Engineer: How does a binder cover a hydrophobic patch while satisfying the charges around its rim? That is the problem at this mostly helical site on an RNA polymerase sigma factor 70 region 4 type 2 domain-containing protein from the Bacteroidota/Chlorobiota group.

The target sequence is: MVKENDIASVYKLYVDDLYTYACYLGFNKDIVLDAIHDVFFKLACDKKKMSEISNIKFYLFRSLKNRLLDILKARSPLSLSEIDLSSEMSFNIKVNVEEILIETEEKQRIKNQIEEMLNTLNKRQREIVYLRYIQEYDYQQISELMGMSVENCHKLVYRSIQNLREKFGPLVLILLFSTLLKN

The starting 69-residue minibinder is: SRAVRLAEEAAEEIAEIKARAESSEEGDFRLRQALFFYLLELVEEYGLSDDEKKELFSAGKKLREKIFS

The two are predicted to dock like this:
Amino acid sequence: MVKENDIASVYKLYVDDLYTYACYLGFNKDIVLDAIHDVFFKLACDKKKMSEISNIKFYLFRSLKNRLLDILKARSPLSLSEIDLSSEMSFNIKVNVEEILIETEEKQRIKNQIEEMLNTLNKRQREIVYLRYIQEYDYQQISELMGMSVENCHKLVYRSIQNLREKFGPLVLILLFSTLLKN
Amino acid sequence: SRAVRLAEEAAEEIAEIKARAESSEEGDFRLRQALFFYLLELVEEYGLSDDEKKELFSAGKKLREKIFS
């Protein structure tokens, strides 16, 4: 809880989460870093705005996604509603098992299982599960990030988890939360 | 201006670290983050004006491009 608008501390705290999210959305590293820095530059130049933000992490996620959408719009000579722009917003989660203190063969089995689980979800299901369970956003925040009603967010999360439970059993959330989906 | 000098000092520190390190794409990426972090700290430490913030980040971007070209 920072009372003097310590933007450098906020950057250090969240830059990796922001970077991961934008890379999962399908943007390359250089575009992502520039977009993050644009967001922080604007925030650094507007101290009044920083003091008005009640949830800085969510504000940064929303600002970053909006900046990335603006970049896509600027690169297309066509309408903003083109399917090509929509298709660049894939959500490809990188599974990383190397931090787990388990035998190497078991690590590979777990990685394969998590990848199979993620592949049964479509891209919107993957994003909403990530936002709900890895970033721990509530449904109002997810509704704003994904442009869906709160009711539809509830339904989409429910269907995603139900489908995973039916195919992979009741421990699916524990496997997701053993955190192979983090950085 | 002091904003430009501050950006140059930050960039010199980053360039020295880069020169000592093995070249790698991931290391260079982390050093770009570190440079931007230092610029944010300088804004707070010196209480830079709006004009000085613009000068600082503009100079910092040019210096980053030289270091990581």
């Amino acid at each position: 809880m920072v009372k003097e608008n310590d933007i450098a501390s906020v950057y250090k705290l969240y830059v990796d989460d922001l970077y991961t999210y934008a890379c999962y959305l399908g943007f390359n590293k250089d575009i992502v870093l520039d977009a993050i820095h644009d967001v922080f530059f604007k925030l650094a130049c507007d101290k009044k705005k920083m003091s008005e933000i009640s949830n800085i992490k969510f504000y940064l996620f929303r600002s970053l996604k909006n900046r990335l959408l603006d970049i896509l719009k600027a690169r297309s000579p066509l309408s903003l509603s083109e399917i090509d722009l929509s298709s660049e917003m894939s959500f490809n989660i990188k599974v990383n098992v190397e931090e787990i203190l388990i035998e190497t063969e078991e690590k590979q089995r777990i990685k394969n299982q998590i990848e199979e689980m993620l592949n049964t979800l479509n891209k919107r299901q993957r994003e909403i599960v990530y936002l709900r369970y890895i970033q721990e956003y509530d449904y109002q925040q997810i509704s704003e990030l994904m442009g869906m009603s709160v009711e539809n967010c509830h339904k989409l999360v429910y269907r995603s988890i139900q489908n995973l439970r039916e195919k992979f059993g009741p421990l699916v959330l524990i496997l997701l939360f053993s955190t192979l989906l983090k950085n | 201006s002091r904003a430009v000098r501050l950006a140059e000092e930050a960039a010199e520190e980053i360039a020295e670290i880069k020169a000592r390190a093995e070249s790698s794409e991931e290391g260079d990426f982390r050093l770009r983050q570190a440079l931007f972090f230092y610029l944010l700290e300088l804004v707070e430490e010196y209480g830079l004006s709006d004009d000085e913030k613009k000068e600082l980040f503009s100079a910092g971007k040019k210096l980053r491009e030289k270091i990581f070209s």

Analyst: All structures and binding outcomes here are computational estimates, and none has been measured. The binder's second helix lays Phe29, Phe36, Phe37 and Leu40 across the patch, and its third adds Phe57. Around them, binder Arg30, Arg32 and Arg64 form salt bridges with target Asp16, Asp30 and Asp34, respectively.

Engineer: Tell me plainly whether E25L, R32K, L40M and E44Q together help or harm binding.

Analyst: They harm predicted binding severely, leaving no reliable pose. In the parent, binder Arg32 pairs with target Asp30 and rests on Leu33, while binder Leu40 packs against target Ile7, Ala8 and Tyr11. The glutamates only graze the target, so R32K and L40M are the likelier causes, though neither is isolated.

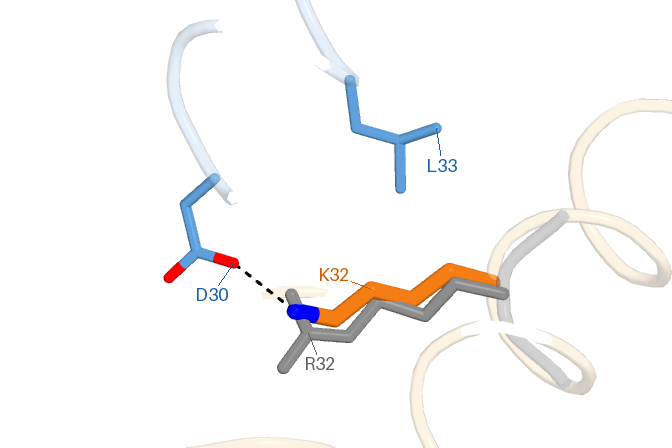
R32K beside target Asp30 and Leu33, with the old side chain gray, the new one orange and target residues blue. Only one of the repeated predictions is pictured each time, with dashes for its possible hydrogen bonds; the text counts only contacts that most of the models share.

Engineer: Does F36Y make this a better binder?

Analyst: No, a far worse one in the prediction, with no convincing placement. Binder Phe36 sits against target Tyr11, His37 and Phe40. Tyrosine adds only a hydroxyl, which may be crowded there or buried without a hydrogen-bond partner.

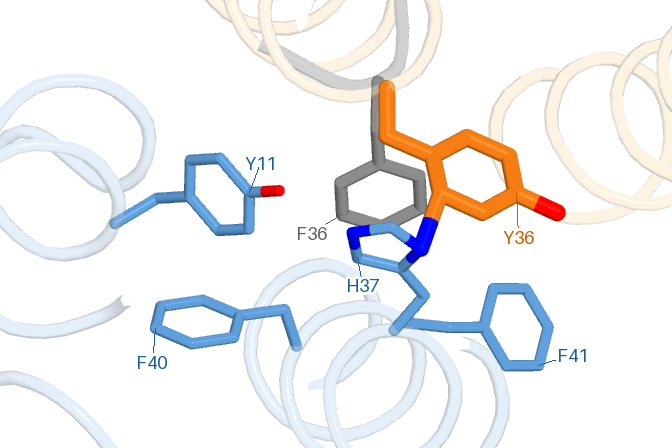
F36Y among target Tyr11, His37, Phe40 and Phe41.

Engineer: What happens to binding when the binder carries L40G?

Analyst: It probably deteriorates sharply, and no dependable complex emerges. Glycine removes the side chain that covers target Ile7, Ala8 and Tyr11, and its flexibility may also loosen the binder's second helix.

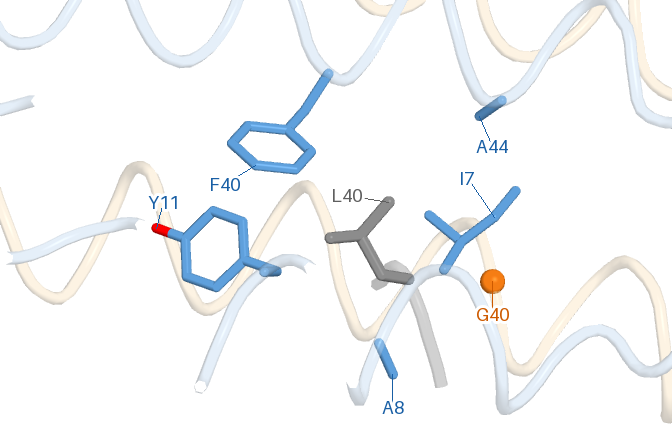
L40G near target Ile7, Ala8, Tyr11, Phe40 and Ala44.

Engineer: Could K54I give a tighter hold on the target?

Analyst: Yes, a tighter hold is predicted, and this variant becomes the parent. Lysine and isoleucine at this third-helix position both merely brush target Phe41, so the contacts do not explain the gain.

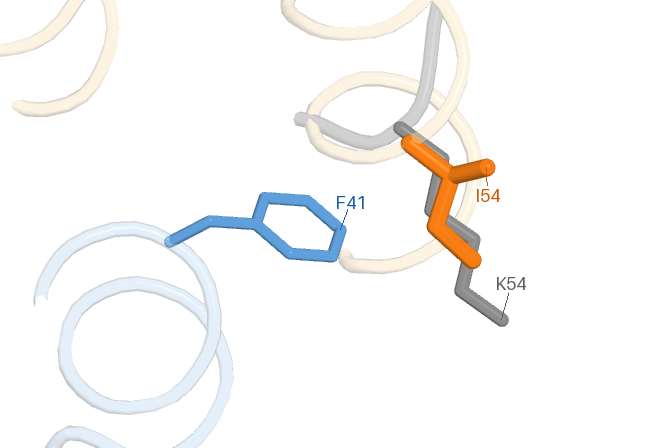
K54I beside target Phe41.

Engineer: Do R30E, E41R, E44Q and K53D strengthen or weaken the complex?

Analyst: They greatly weaken the modelled complex, leaving its arrangement uncertain. In the parent, binder Arg30 and Glu44 pair with target Asp16 and Lys47, and binder Glu41 grazes target Ala8. Binder Lys53 hydrogen-bonds to the backbone of target Ala44 and leans on Cys45. Placing an acid opposite Asp16 plausibly causes repulsion, but any of the mutations could contribute.

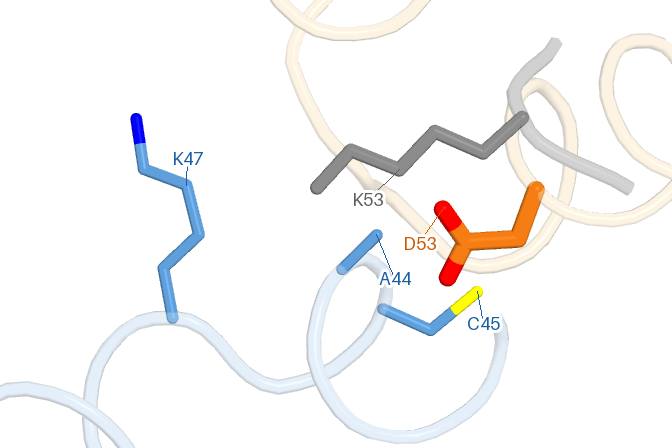
K53D, overlaid on the parent's pose, near target Ala44, Cys45 and Lys47.

Engineer: Does F29I help or harm?

Analyst: It helps predicted binding and is carried forward. Isoleucine, on the second helix, keeps the packing against target Tyr19 and Leu33 and adds target Lys29. A branched aliphatic side chain apparently fits this spot better than a flat ring.

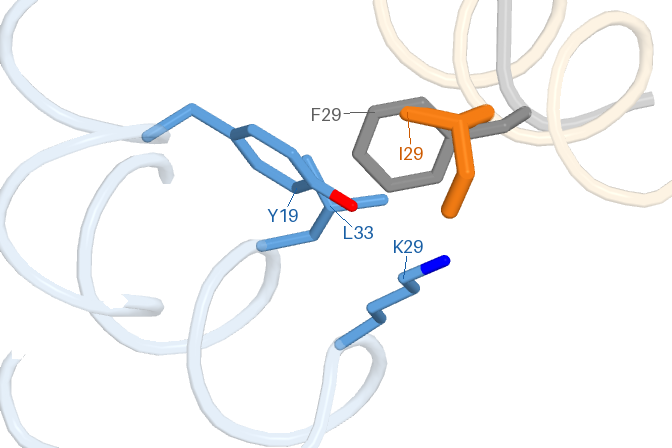
F29I with target Tyr19, Lys29 and Leu33.

Engineer: Do Q33M, E44N, E65D and S69A make a better binder?

Analyst: Yes, by the prediction, and all four enter the parent. Binder Gln33 packs only against target Val15, whereas Met33 also reaches Tyr19 and Leu33. Binder Asn44 replaces glancing contacts with a hydrogen bond to target Asp6. Binder positions 65 and 69 make no lasting contact, so the first two mutations are the likelier contributors, though their shares are unknown.

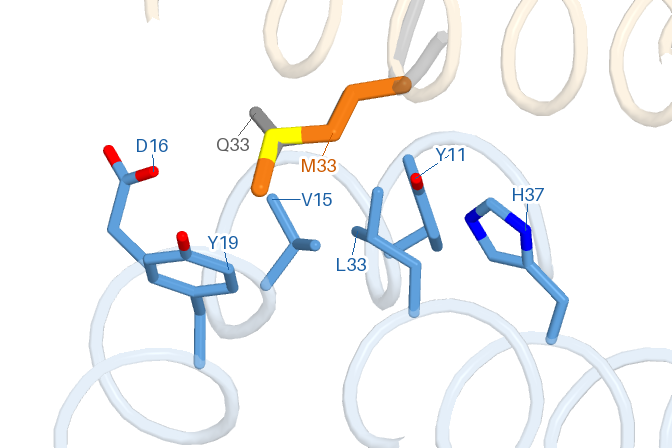
Q33M among target Tyr11, Val15, Asp16, Tyr19, Leu33 and His37.

Engineer: What happens to binding with L40R?

Analyst: It probably falls steeply, and the binder has no trustworthy pose. A long, charged side chain replaces leucine against target Ile7, Ala8 and Tyr11, a largely nonpolar surface that presumably cannot compensate for stripping water from the charge.

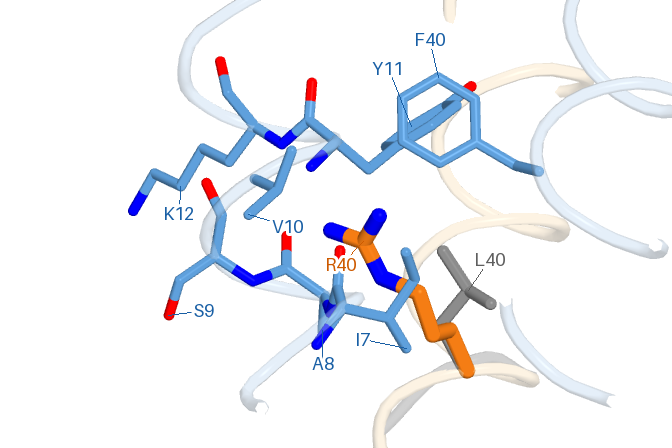
L40R, overlaid on the parent's pose, near target Ile7, Ala8, Tyr11 and Phe40.

Engineer: Could E25M, R32E, F37M and F57L tighten the hold?

Analyst: No, a looser hold is expected. Binder Glu32 loses the bridge to target Asp30, Met37 loses target Ala8, and Leu57 loses target Ala44. Binder Lys53 also lets go of target Ala44 and Cys45. New contacts form, joining binder Met25, Ile54 and Lys61 to target Lys29, Cys45 and Asp38, respectively, but they seem not to repay the losses.

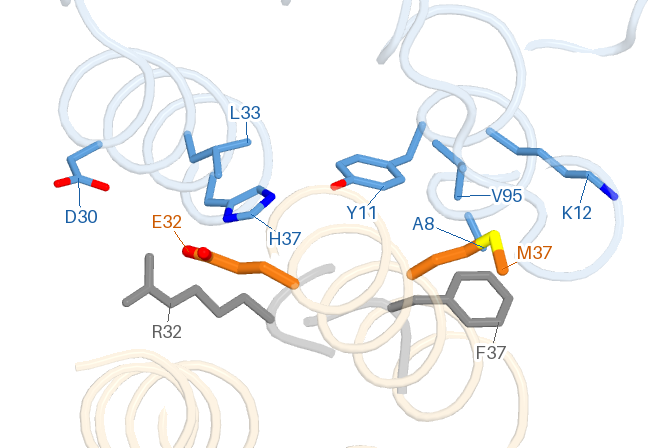
F37M and R32E with target Ala8, Tyr11, Lys12, Asp30 and Leu33.

Engineer: Do R32H, E41Q, D50A and R64H strengthen or weaken the complex?

Analyst: They weaken it in the model. Binder His32 touches target Leu33 and His37, but the salt bridges to target Asp30 and Asp34 both vanish, plausibly because histidine is shorter than arginine and mostly neutral. Binder position 41 also eases off target Ala8, and position 50 loses its faint touch on target Cys45, so the cause may be shared.

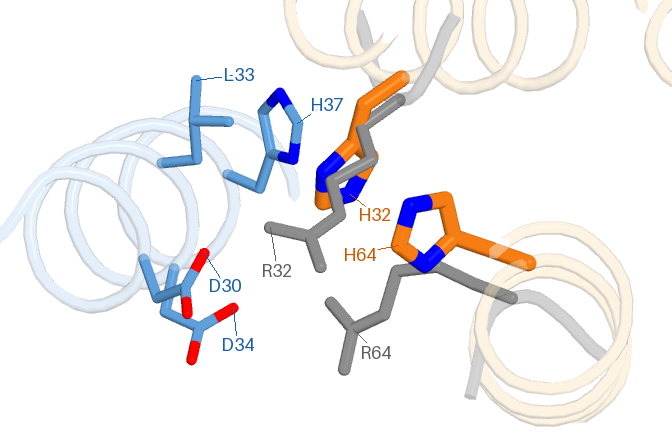
R32H and R64H with target Asp30, Leu33, Asp34 and His37.

Engineer: Tell me whether M33F helps or harms.

Analyst: It harms computed binding. Phenylalanine meets target Val15, Tyr19 and Leu33 just as methionine does, so the contacts alone give no reason. A flexible chain may settle among them more easily than a rigid ring.

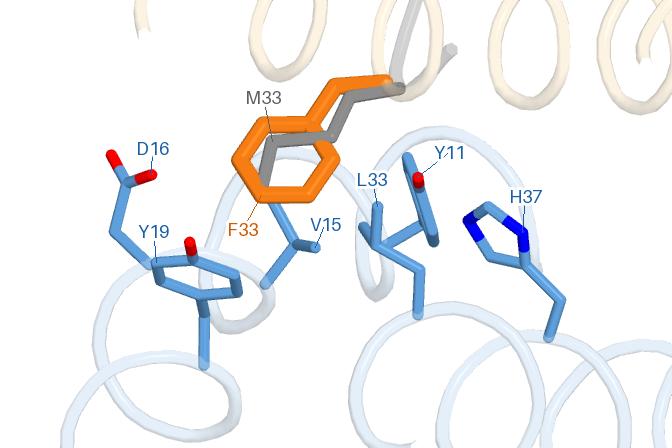
M33F among target Val15, Tyr19, Leu33 and their neighbors.

Engineer: Does R32V make a better binder?

Analyst: No, it is predicted to be much worse, without a credible pose. Valine cannot reproduce arginine's salt bridge to target Asp30, may fall short of Leu33, and is less favorable in a helix. This single mutation suggests that binder Arg32 matters in its own right.

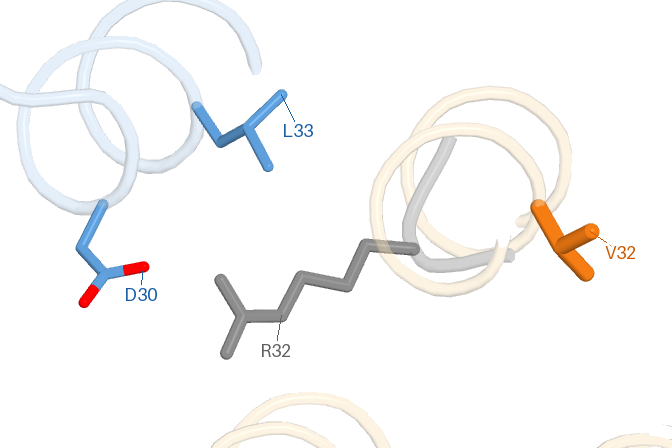
R32V, overlaid on the parent's pose, near target Asp30 and Leu33.

Engineer: What happens with R30Q, F36M, I54A and R64K?

Analyst: Binding probably deteriorates badly, and the pose shifts. Binder Gln30 loses the bridge to target Asp16 and only skims Val95 and Asn96. Binder Met36 keeps target Tyr11 and His37 but loses Phe40. Binder Lys64 still pairs with target Asp34, and binder Ala54 still grazes target Phe41, which points toward the first two mutations without proving either responsible.

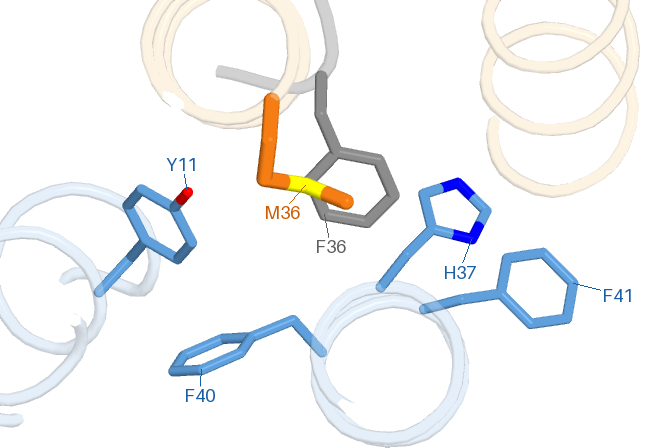
F36M among target Tyr11, His37, Phe40 and Phe41.

Engineer: Could L40Y give a tighter hold?

Analyst: No, the predicted hold is far looser. Tyrosine keeps leucine's partners and adds target Phe40, and binder Ile54 settles onto target Phe41. However, binder Phe36 loses target Tyr11 and Phe40, and binder Phe57 loses target Ala44. The larger ring seems to make room at its neighbors' expense.

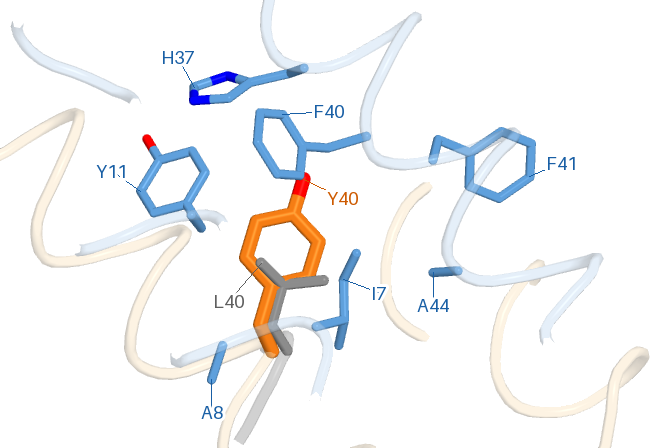
L40Y with target Ile7, Ala8, Tyr11, Phe40, Phe41 and Ala44.

Engineer: Does E25W strengthen or weaken the complex?

Analyst: Neither, in the prediction, so the parent keeps Glu25. Tryptophan lies against target Lys29, which glutamate scarcely reaches, but packing on a flexible lysine at the rim is probably worth little.

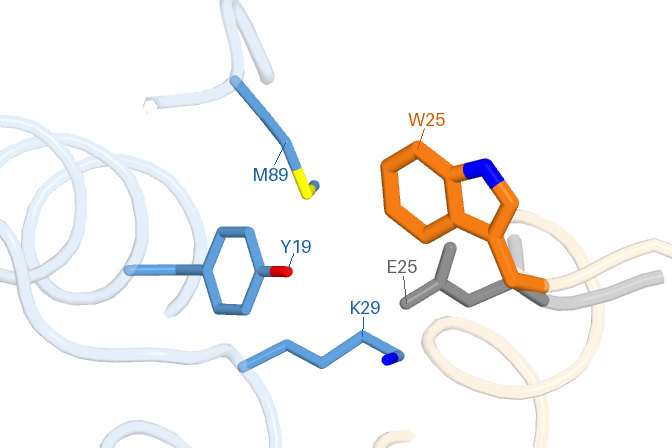
E25W near target Tyr19, Lys29 and Met89.

Engineer: Do I29Q, M33L, F36S and F57V help or harm?

Analyst: They are expected to harm binding greatly, and no clear pose remains. In the parent, binder Ile29 and Met33 share target Tyr19 and Leu33, Phe36 meets the target's aromatic cluster, and Phe57 covers target Phe41 and Ala44. Making much of this face smaller or more polar probably removes too much packing at once.

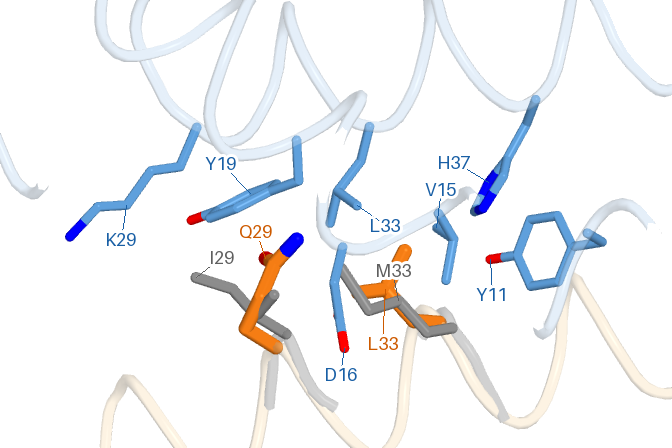
M33L and I29Q, overlaid on the parent's pose, near target Val15, Tyr19, Lys29 and Leu33.

Engineer: Does D50E make a better binder?

Analyst: No, predicted binding is about the same, and the parent stays. Either acid on the third helix only brushes target Cys45, so the extra length seems to change little.

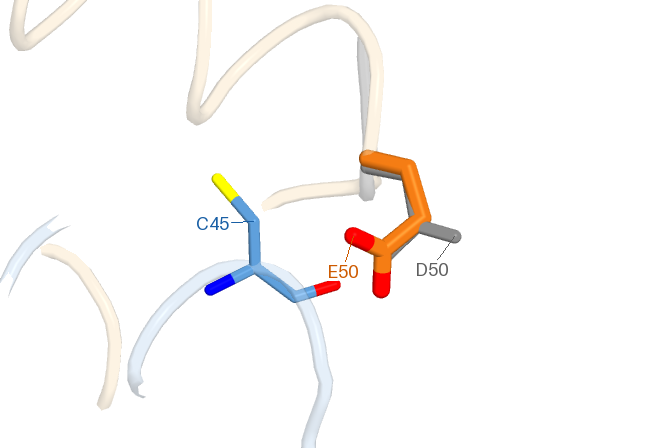
D50E beside target Cys45.

Engineer: Which design comes out best overall?

Analyst: The one carrying F29I, Q33M, E44N, K54I, E65D and S69A. It is predicted to bind far better than the start, with a confidently modelled interface.

Its sequence is: SRAVRLAEEAAEEIAEIKARAESSEEGDIRLRMALFFYLLELVNEYGLSDDEKIELFSAGKKLRDKIFA

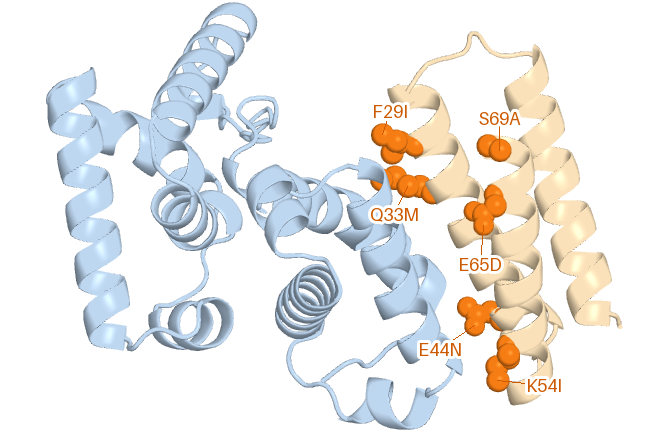
The whole final complex, with the target pale blue, the binder pale orange and side chains that differ from the start as orange spheres.

Engineer: What does this target want from a binder?

Analyst: The predictions favor a closely fitted hydrophobic face. On the binder, that means leucine at 40 and phenylalanines at 36 and 37 around target Tyr11, isoleucine at 29 and methionine at 33 against target Tyr19 and Leu33, and phenylalanine at 57 over target Phe41 and Ala44. Isoleucine at binder position 54 is also favored, for unclear reasons.

At the rim, they favor binder arginines at 30, 32 and 64 facing the target's aspartates, with the clearest evidence for Arg32. Binder Asn44 and Lys53 supply hydrogen bonds, although their support, like that for Phe37 and Phe57, comes only from contacts and combined mutations. The predictions disfavor glycine, arginine or tyrosine at binder position 40, a hydroxyl on the ring at 36, phenylalanine at 33, and giving up established salt bridges or central packing for new contacts at the edge.